# Substitutions in a minibinder against a DUF3304 protein

The target was a DUF3304 domain-containing protein from Betaproteobacteria.

Target sequence: MKWIIYLGAALLLSGCAFKARQVEEAGPGPTSIAQVGIVNHTGKYIYSASVDGAGGANMARWGAGGPEVCCASIPRAWYPGMMVLVRWDMPDGLKHTIKEKMVEVEKYDETGSIYIHFFPNDEVRVVVSIYPGYSTAHPIRHYGKPKDPNS

Starting binder sequence: QPVPLSPEAREAAVDIYWMLAGKKDDESSQSEREVKALTEAILERGEATPEEIARLEAFYDEVKDDPDMPQMKAYLEGLLEVLRQEAQ

Here is the predicted structure of the unmutated complex.
Amino acid sequence: MKWIIYLGAALLLSGCAFKARQVEEAGPGPTSIAQVGIVNHTGKYIYSASVDGAGGANMARWGAGGPEVCCASIPRAWYPGMMVLVRWDMPDGLKHTIKEKMVEVEKYDETGSIYIHFFPNDEVRVVVSIYPGYSTAHPIRHYGKPKDPNS
Amino acid sequence: QPVPLSPEAREAAVDIYWMLAGKKDDESSQSEREVKALTEAILERGEATPEEIARLEAFYDEVKDDPDMPQMKAYLEGLLEVLRQEAQ
């Protein structure tokens, strides 16, 4: 009659597995609210642009904005592989042209507003900054309309 | 005597159209709805009549001092400058 010996072993195994699971499931951590801004490095009008469904503001050809539309949610600490879904509409004449792209958010050291940067050939960059898109302190410089786009 | 749209005028008119198209009907003024329809018609024909240009001038006068419409002001200035030159 050796029934008591088996109960002690089961408790020890449960403890080890539980601790291992807790460590493996660490996520991106706490988040902060970010307004959404747009910076347009193209000669095309942006009718609407959003990041993870937040935004929807427009942007003039070659324009750069501040934080205009609430609200995205971003981790307070950046992590490698942080991806967002950018959706935008650059109409062709009177016709909508809607596109989407998964974009890695570039490293940030502090929270701020999230800025979607559009470049020719559907290149998209996403940064976080306390400085508006037209500021020289913004992580990506905005030069406006080229002197001669064909030169 | 209608004024044909240059490529520059067409581009400005398209942008004005889409800026106005982004407003819901219950959030837009009657002038904004009229000018949206006006710009669409001008773009479809490829030309603007003197009456249509006058309506755009009146809309510019409505918005030029509105602090909430700086982009619309800029696009209207660009469009009207081209249309006035070509109407000579």
């Amino acid at each position: 009659m050796k029934w008591i010996i088996y109960l002690g072993a089961a408790l020890l195994l449960s403890g080890c597995a539980f601790k291992a699971r807790q460590v493996e499931e660490a996520g991106p951590g706490p988040t902060s609210i970010a307004q959404v801004g747009i910076v347009n490095h193209t000669g095309k009008y942006i009718y609407s642009a959003s990041v993870d469904g937040a935004g929807g503001a427009n942007m003039a050809r070659w324009g750069a904005g501040g934080p205009e539309v609430c609200c995205a949610s971003i981790p307070r600490a950046w992590y490698p592989g942080m991806m967002v879904l950018v959706r935008w509409d650059m109409p062709d004449g009177l016709k909508h042209t809607i596109k989407e792209k998964m974009v890695e958010v570039e490293k940030y050291d502090e929270t701020g507003s999230i800025y979607i940067h559009f470049f020719p050939n559907d290149e998209v960059r996403v940064v976080v900054s306390i400085y508006p898109g037209y500021s020289t302190a913004h992580p990506i410089r905005h030069y406006g309309k080229p002197k001669d786009p064909n030169s | 005597q209608p004024v044909p749209l240059s490529p520059e005028a067409r581009e400005a008119a398209v942008d004005i159209y889409w800026m106005l198209a982004g407003k819901k009907d219950d959030e837009s003024s009657q002038s904004e709805r009229e000018v949206k329809a006006l710009t669409e018609a001008i773009l479809e024909r490829g030309e603007a009549t003197p009456e249509e240009i006058a309506r755009l001038e009146a809309f510019y006068d409505e918005v030029k001092d509105d602090p909430d419409m700086p982009q619309m002001k800029a696009y209207l200035e660009g469009l009207l400058e081209v249309l006035r030159q070509e109407a000579q």

All structures and binding outcomes described here were computed, not measured.

## The binder's periphery and the surface around target Arg61

In the L5F, R10K, Q71M variant, predicted recognition of the target improved over the starting design. Binder positions 5, in a loop, and 10, in helix 1, had no lasting contact with the target before or after. In helix 4, Gln71 had grazed target Asn58, and Met71 lost even that. The contacts did not explain the gain. All three substitutions were carried forward.

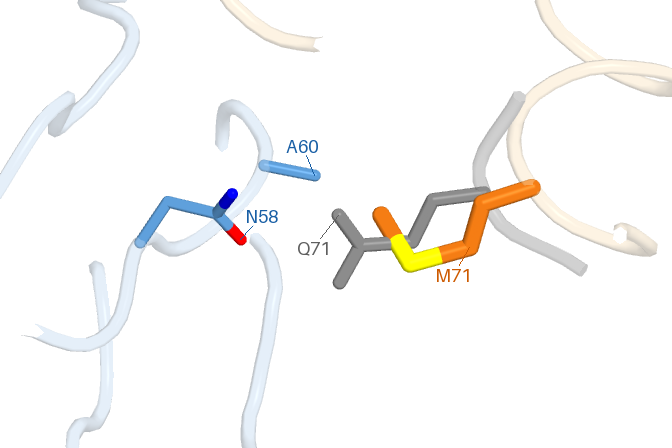
Q71M near target Asn58 and Ala60, with the old side chain in gray, the new one in orange and target residues in blue. Dashes in these pictures mark polar contacts in a single prediction; the text goes by what most predictions agree on, which may be fewer bonds.

E11D, D15F and M71I, applied together, yielded a looser predicted binder than the best design so far and were dropped. In helix 1, Glu11 and Asp15 had each formed a salt bridge with target Arg61. Asp11 paired with target Lys44 instead, Phe15 lay against target Tyr45 and Ala60, and Ile71 stayed out of the interface. Losing those bridges to Arg61 may have outweighed contacts gained elsewhere, although no single substitution could be blamed.

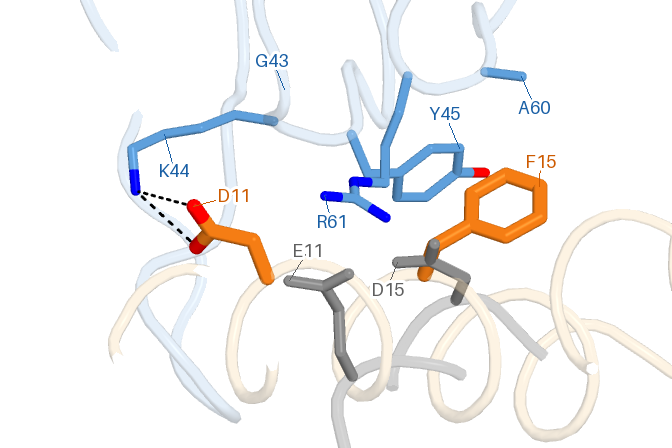
D15F and E11D with target Lys44, Tyr45, Ala60 and Arg61.

When the binder took on E32M, the predicted result was essentially no change in binding. Neither glutamate nor methionine at this helix 2 position engaged the target, which probably explains why the charge was dispensable. Glu32 stayed.

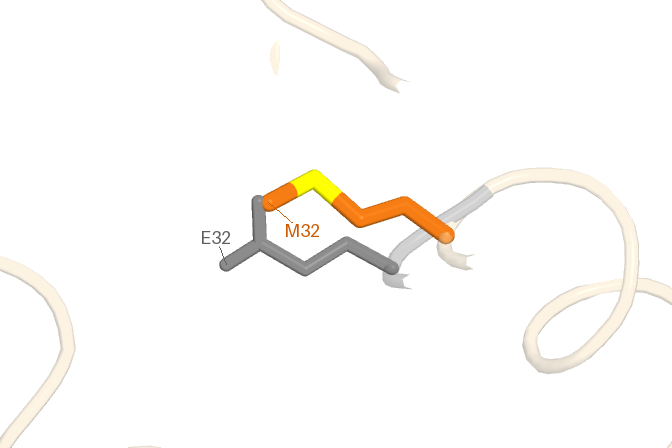
E32M, with no target residue near enough to be drawn.

In the D15K variant, modelled recognition was far poorer, so Asp15 was retained. The aspartate had rested against target Tyr45 and paired with Arg61, whereas the lysine variant could not be placed reliably on the target. Reversing the charge probably turned an attraction to the arginine into a repulsion.

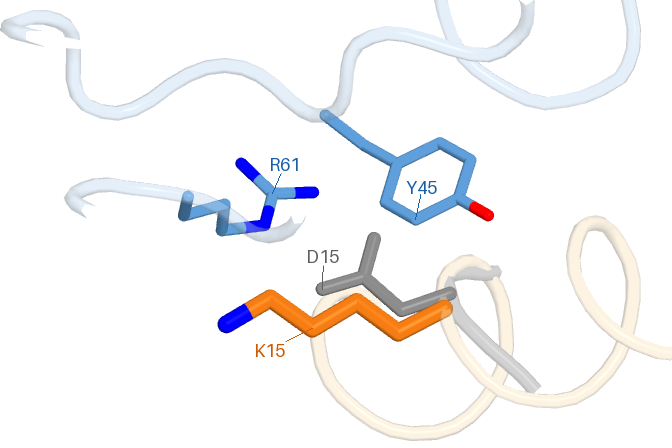
D15K laid onto the earlier design's pose, beside target Tyr45 and Arg61.

## The pocket between target Tyr45 and His96

Carrying W18Y, the binder was predicted to be weaker than the best design so far, and the substitution was dropped. Trp18, in helix 1, had nestled among target Tyr45, Tyr47, Pro91, Leu94 and His96, with a hydrogen bond to the backbone of Gly93. Tyrosine kept much of this packing but lost Leu94 and hydrogen-bonded to His96 instead. The binder also shifted, and its Glu11 left target Arg61 for Lys44. A smaller ring apparently could not span the pocket as the indole had.

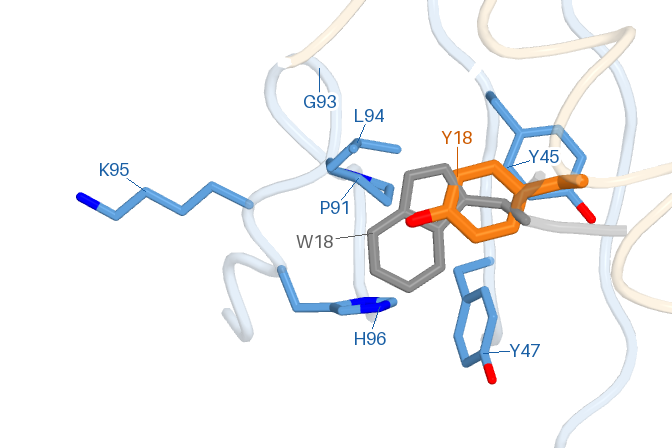
W18Y among target Tyr45, Tyr47, Pro91, Gly93, Leu94 and His96.

In the W18I variant, predicted recognition was far poorer than in the best design so far, and no dependable binding arrangement emerged. Isoleucine is hydrophobic, but it has neither a broad, flat ring nor a side-chain donor for target Gly93. Taken with the tyrosine result, this suggested that the pocket rewarded size, aromatic shape and a well-placed hydrogen bond. Trp18 stayed.

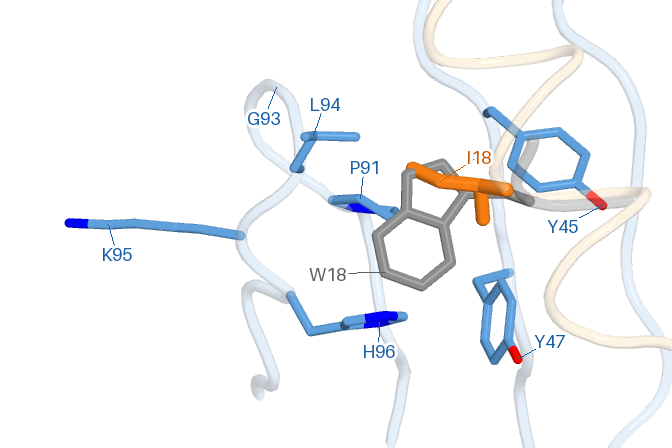
W18I with target Tyr45, Tyr47, Pro91, Gly93, Leu94 and His96.

## Helix 1 and the target loop at Ala60 and Arg61

D15Q yielded a much tighter predicted binder and was carried forward. Gln15 gave up the salt bridge to target Arg61 but hydrogen-bonded to that residue's backbone, and it touched Ala60 as well as Tyr45 and Arg61. Binder Glu11 moved its salt bridge from target Arg61 to Lys44, binder Glu8 gained one with target Lys145, and binder Glu40 met target Leu94. Glutamine is longer than aspartate and can donate as well as accept hydrogen bonds, which plausibly let it reach the backbone while neighbouring charges found new partners.

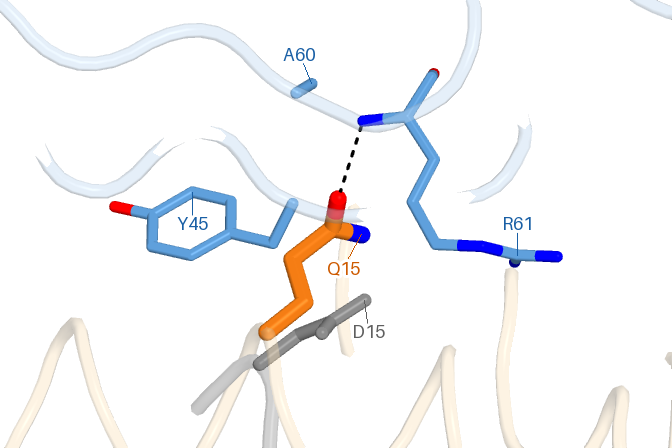
D15Q beside target Tyr45, Ala60 and Arg61.

When the binder then took on Q15V, the result was a large predicted loss of binding, so Gln15 remained. Valine touched only target Tyr45, giving up Ala60, Arg61 and the backbone hydrogen bond. The salt bridges to target Lys44 and Lys145 also disappeared as binder Glu11 returned to Arg61. A short, branched, nonpolar side chain seemed unable to support the arrangement that glutamine had allowed.

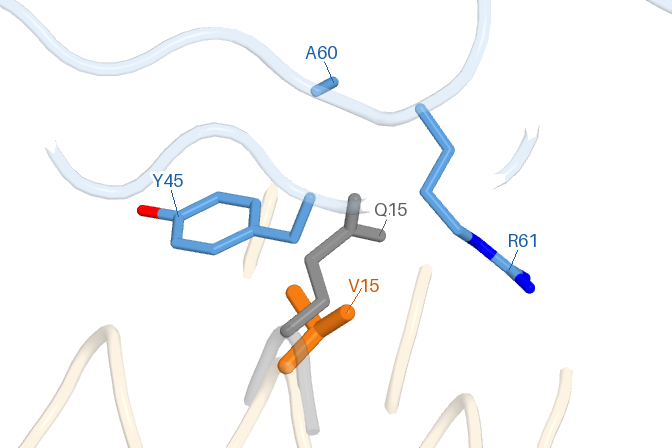
Q15V beside target Tyr45, Ala60 and Arg61.

In the E8D, E11D, E40L variant, computed recognition was far poorer, and none of the substitutions was kept. Binder Glu8 had bridged target Arg61 and Lys145, Glu11 had paired with target Lys44, and Glu40, in helix 2, had leaned on target Leu94. The variant had no convincing placement. Aspartate keeps the charge of glutamate with less reach, which may have strained the salt bridges, but this could not be separated from the effect of E40L.

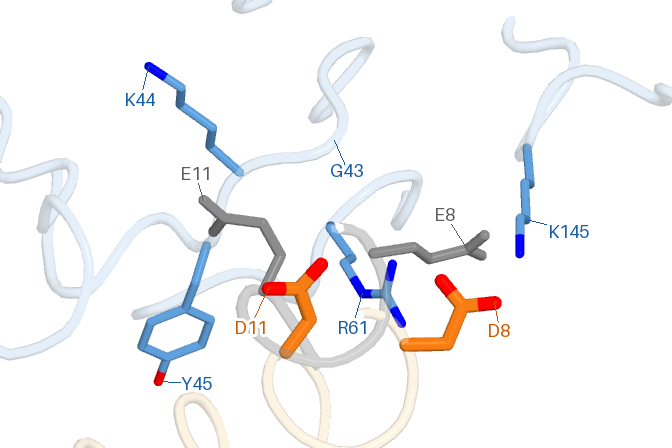
E11D and E8D with target Lys44, Tyr45, Arg61 and Lys145.

## Around target Gly93 and Leu94

Carrying L43F, the binder was expected to be weaker than the best design so far, and Leu43 was retained. In helix 2, the leucine had contacted target Leu94. Phenylalanine kept that contact and added target Gly93, so the contacts gave no clear reason for the loss. The rigid ring may have fitted less comfortably against this loop.

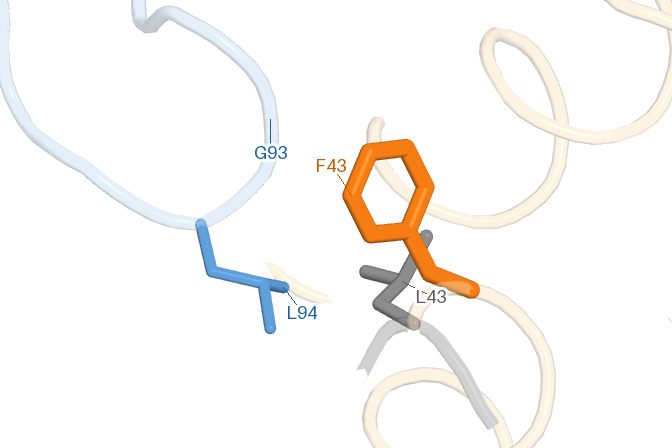
L43F next to target Gly93 and Leu94.

In the E11V, Y17P, E44Q variant, predicted recognition was much poorer than in the best design so far, and the set was discarded. Binder Glu11 had paired with target Lys44, while Tyr17 in helix 1 and Glu44 in helix 2 had both touched target Leu94. The new complex was too uncertain for its contacts to be read. Proline lacks the backbone NH that a helix uses for hydrogen bonding, making Y17P a plausible cause, although either lost charge could also have mattered.

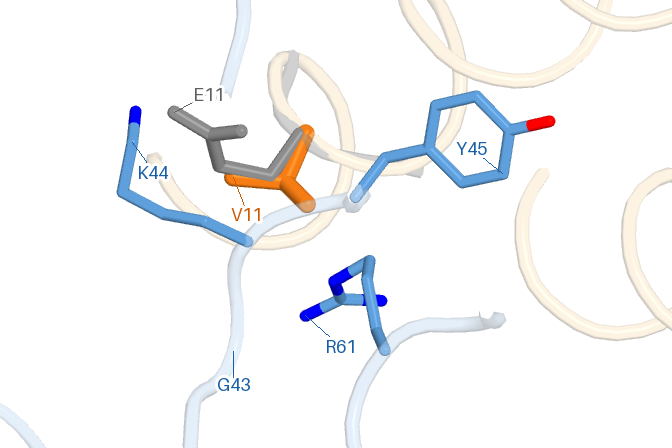
E11V laid onto the earlier design's pose, near target Gly43, Lys44, Tyr45 and Arg61.

E11D, V14R and E77A together yielded a far looser predicted binder, with no well-defined position on the target, and were not kept. Binder Val14, in helix 1, had sat against target Gly93, where a long, charged arginine may not have fitted. E11D shortened the partner of target Lys44, while Glu77, in helix 4, had made no persistent target contact. Their separate effects remained unknown.

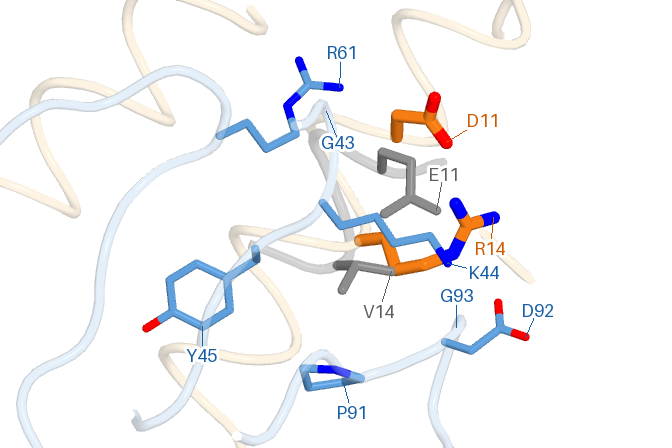
E11D and V14R with target Lys44, Tyr45, Arg61, Pro91 and Gly93.

## The charged rim at target Arg61, Lys44 and Lys145

When the binder took on G78D, the predicted result was an improvement in binding, and this became the best design so far. Gly78, in helix 4, had offered the target no stable contact, whereas Asp78 formed a salt bridge with target Arg61. Packing also adjusted, bringing binder Glu8, Glu11 and Val14 against target Arg61, Lys44 and Tyr45, respectively. The likely benefit was that Arg61 gained an acidic partner from another helix while binder Gln15 kept its hydrogen bond.

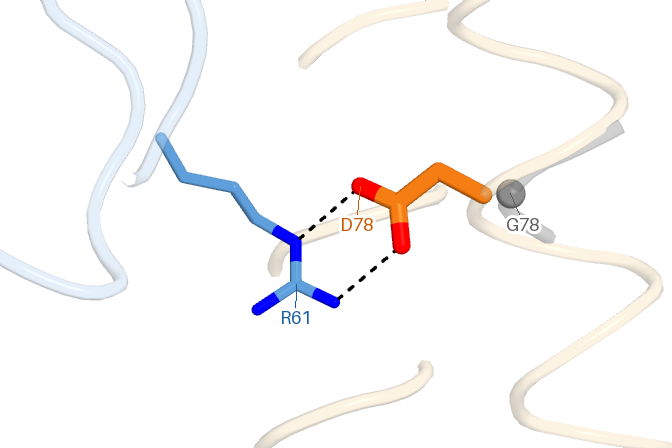
G78D beside target Arg61.

In the Q15M, E44A, D78H variant, modelled recognition was far poorer, with no trustworthy docking, and the set was dropped. Methionine lacked the amide that had bonded to the backbone of target Arg61, histidine lacked the negative charge that had paired with its side chain, and alanine trimmed a neighbour of target Leu94. Weakening the hold on Arg61 was a reasonable explanation, though none of these substitutions was tested alone.

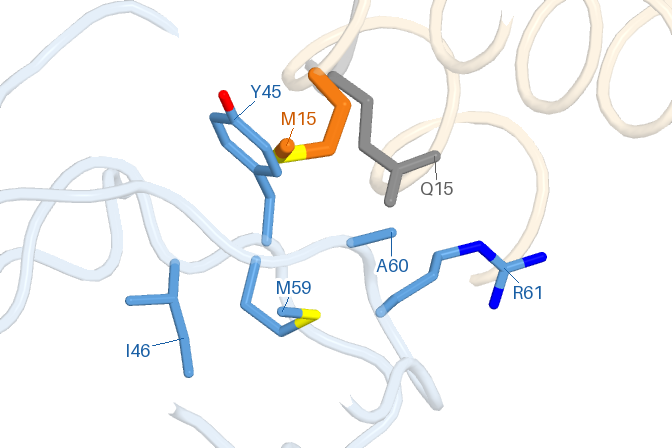
Q15M laid onto the earlier design's pose, with target Tyr45, Met59, Ala60 and Arg61.

Carrying E11Q, the binder was predicted to be about equal to the best design so far, and Glu11 stayed. Gln11 still lay against target Lys44 but exchanged the salt bridge for a hydrogen bond to the backbone of target Tyr45, while binder Tyr75 lost touch with that tyrosine. One polar interaction apparently compensated for the other, suggesting that a charge was not essential here.

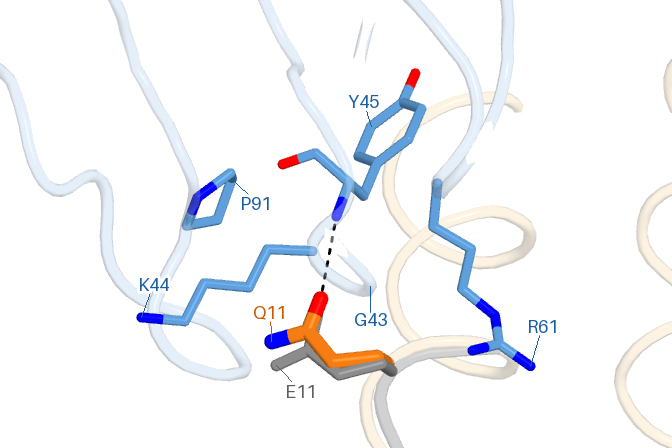
E11Q with target Gly43, Lys44, Tyr45 and Arg61.

In the A12R variant, predicted recognition was poorer than in the best design so far, so Ala12 remained. This helix 1 alanine had only brushed target Arg61. Arg12 brought a positive charge close to target Arg61 and Lys145, and binder Glu8 lost its packing on the former and its salt bridge to the latter. Repulsion between like charges was the probable cause.

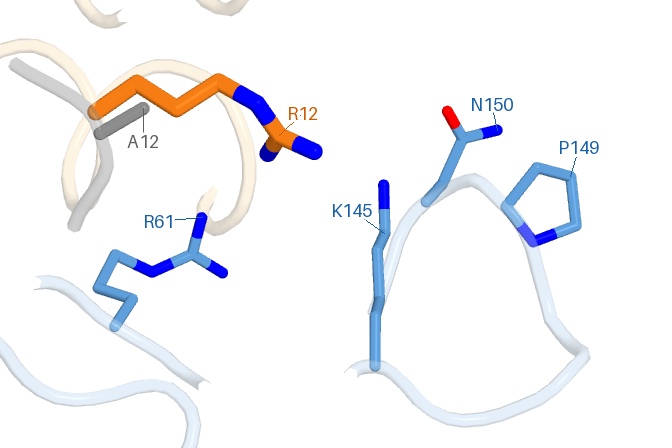
A12R near target Arg61, Lys145, Pro149 and Asn150.

## The interface as a whole

The best design overall carried L5F, R10K, D15Q, Q71M and G78D. It was predicted to bind far better than the starting design, through a confidently modelled interface.

Final binder sequence: QPVPFSPEAKEAAVQIYWMLAGKKDDESSQSEREVKALTEAILERGEATPEEIARLEAFYDEVKDDPDMPMMKAYLEDLLEVLRQEAQ

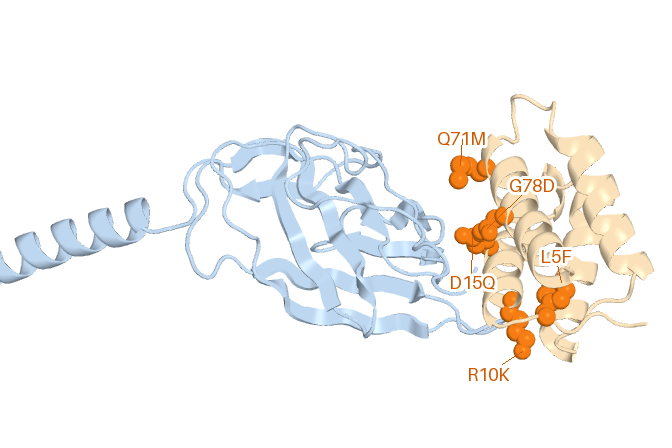
The final complex, with the target in pale blue, the binder in pale orange and side chains that differ from the start as orange spheres.

The predictions favored an interface built on binder positions 15 and 18. Tryptophan suited position 18, filling the pocket around target Tyr45, Tyr47, Pro91 and His96 and bonding to the Gly93 backbone. Glutamine suited position 15, where it reached the backbone of target Arg61. Around these, acidic binder residues Glu8 and Asp78 complemented the target's positive rim, while position 11 accepted either glutamate or glutamine. Binder Val14, Tyr17, Glu40, Leu43 and Glu44 covered the target's Gly93 and Leu94.

The predictions disfavored smaller side chains at binder position 18, lysine or valine at 15, phenylalanine at 43, and added positive charge near target Arg61. Shortened acids at 8 and 11, arginine at 14 and proline at 17 also looked best avoided, though the evidence against them came only from combined substitutions.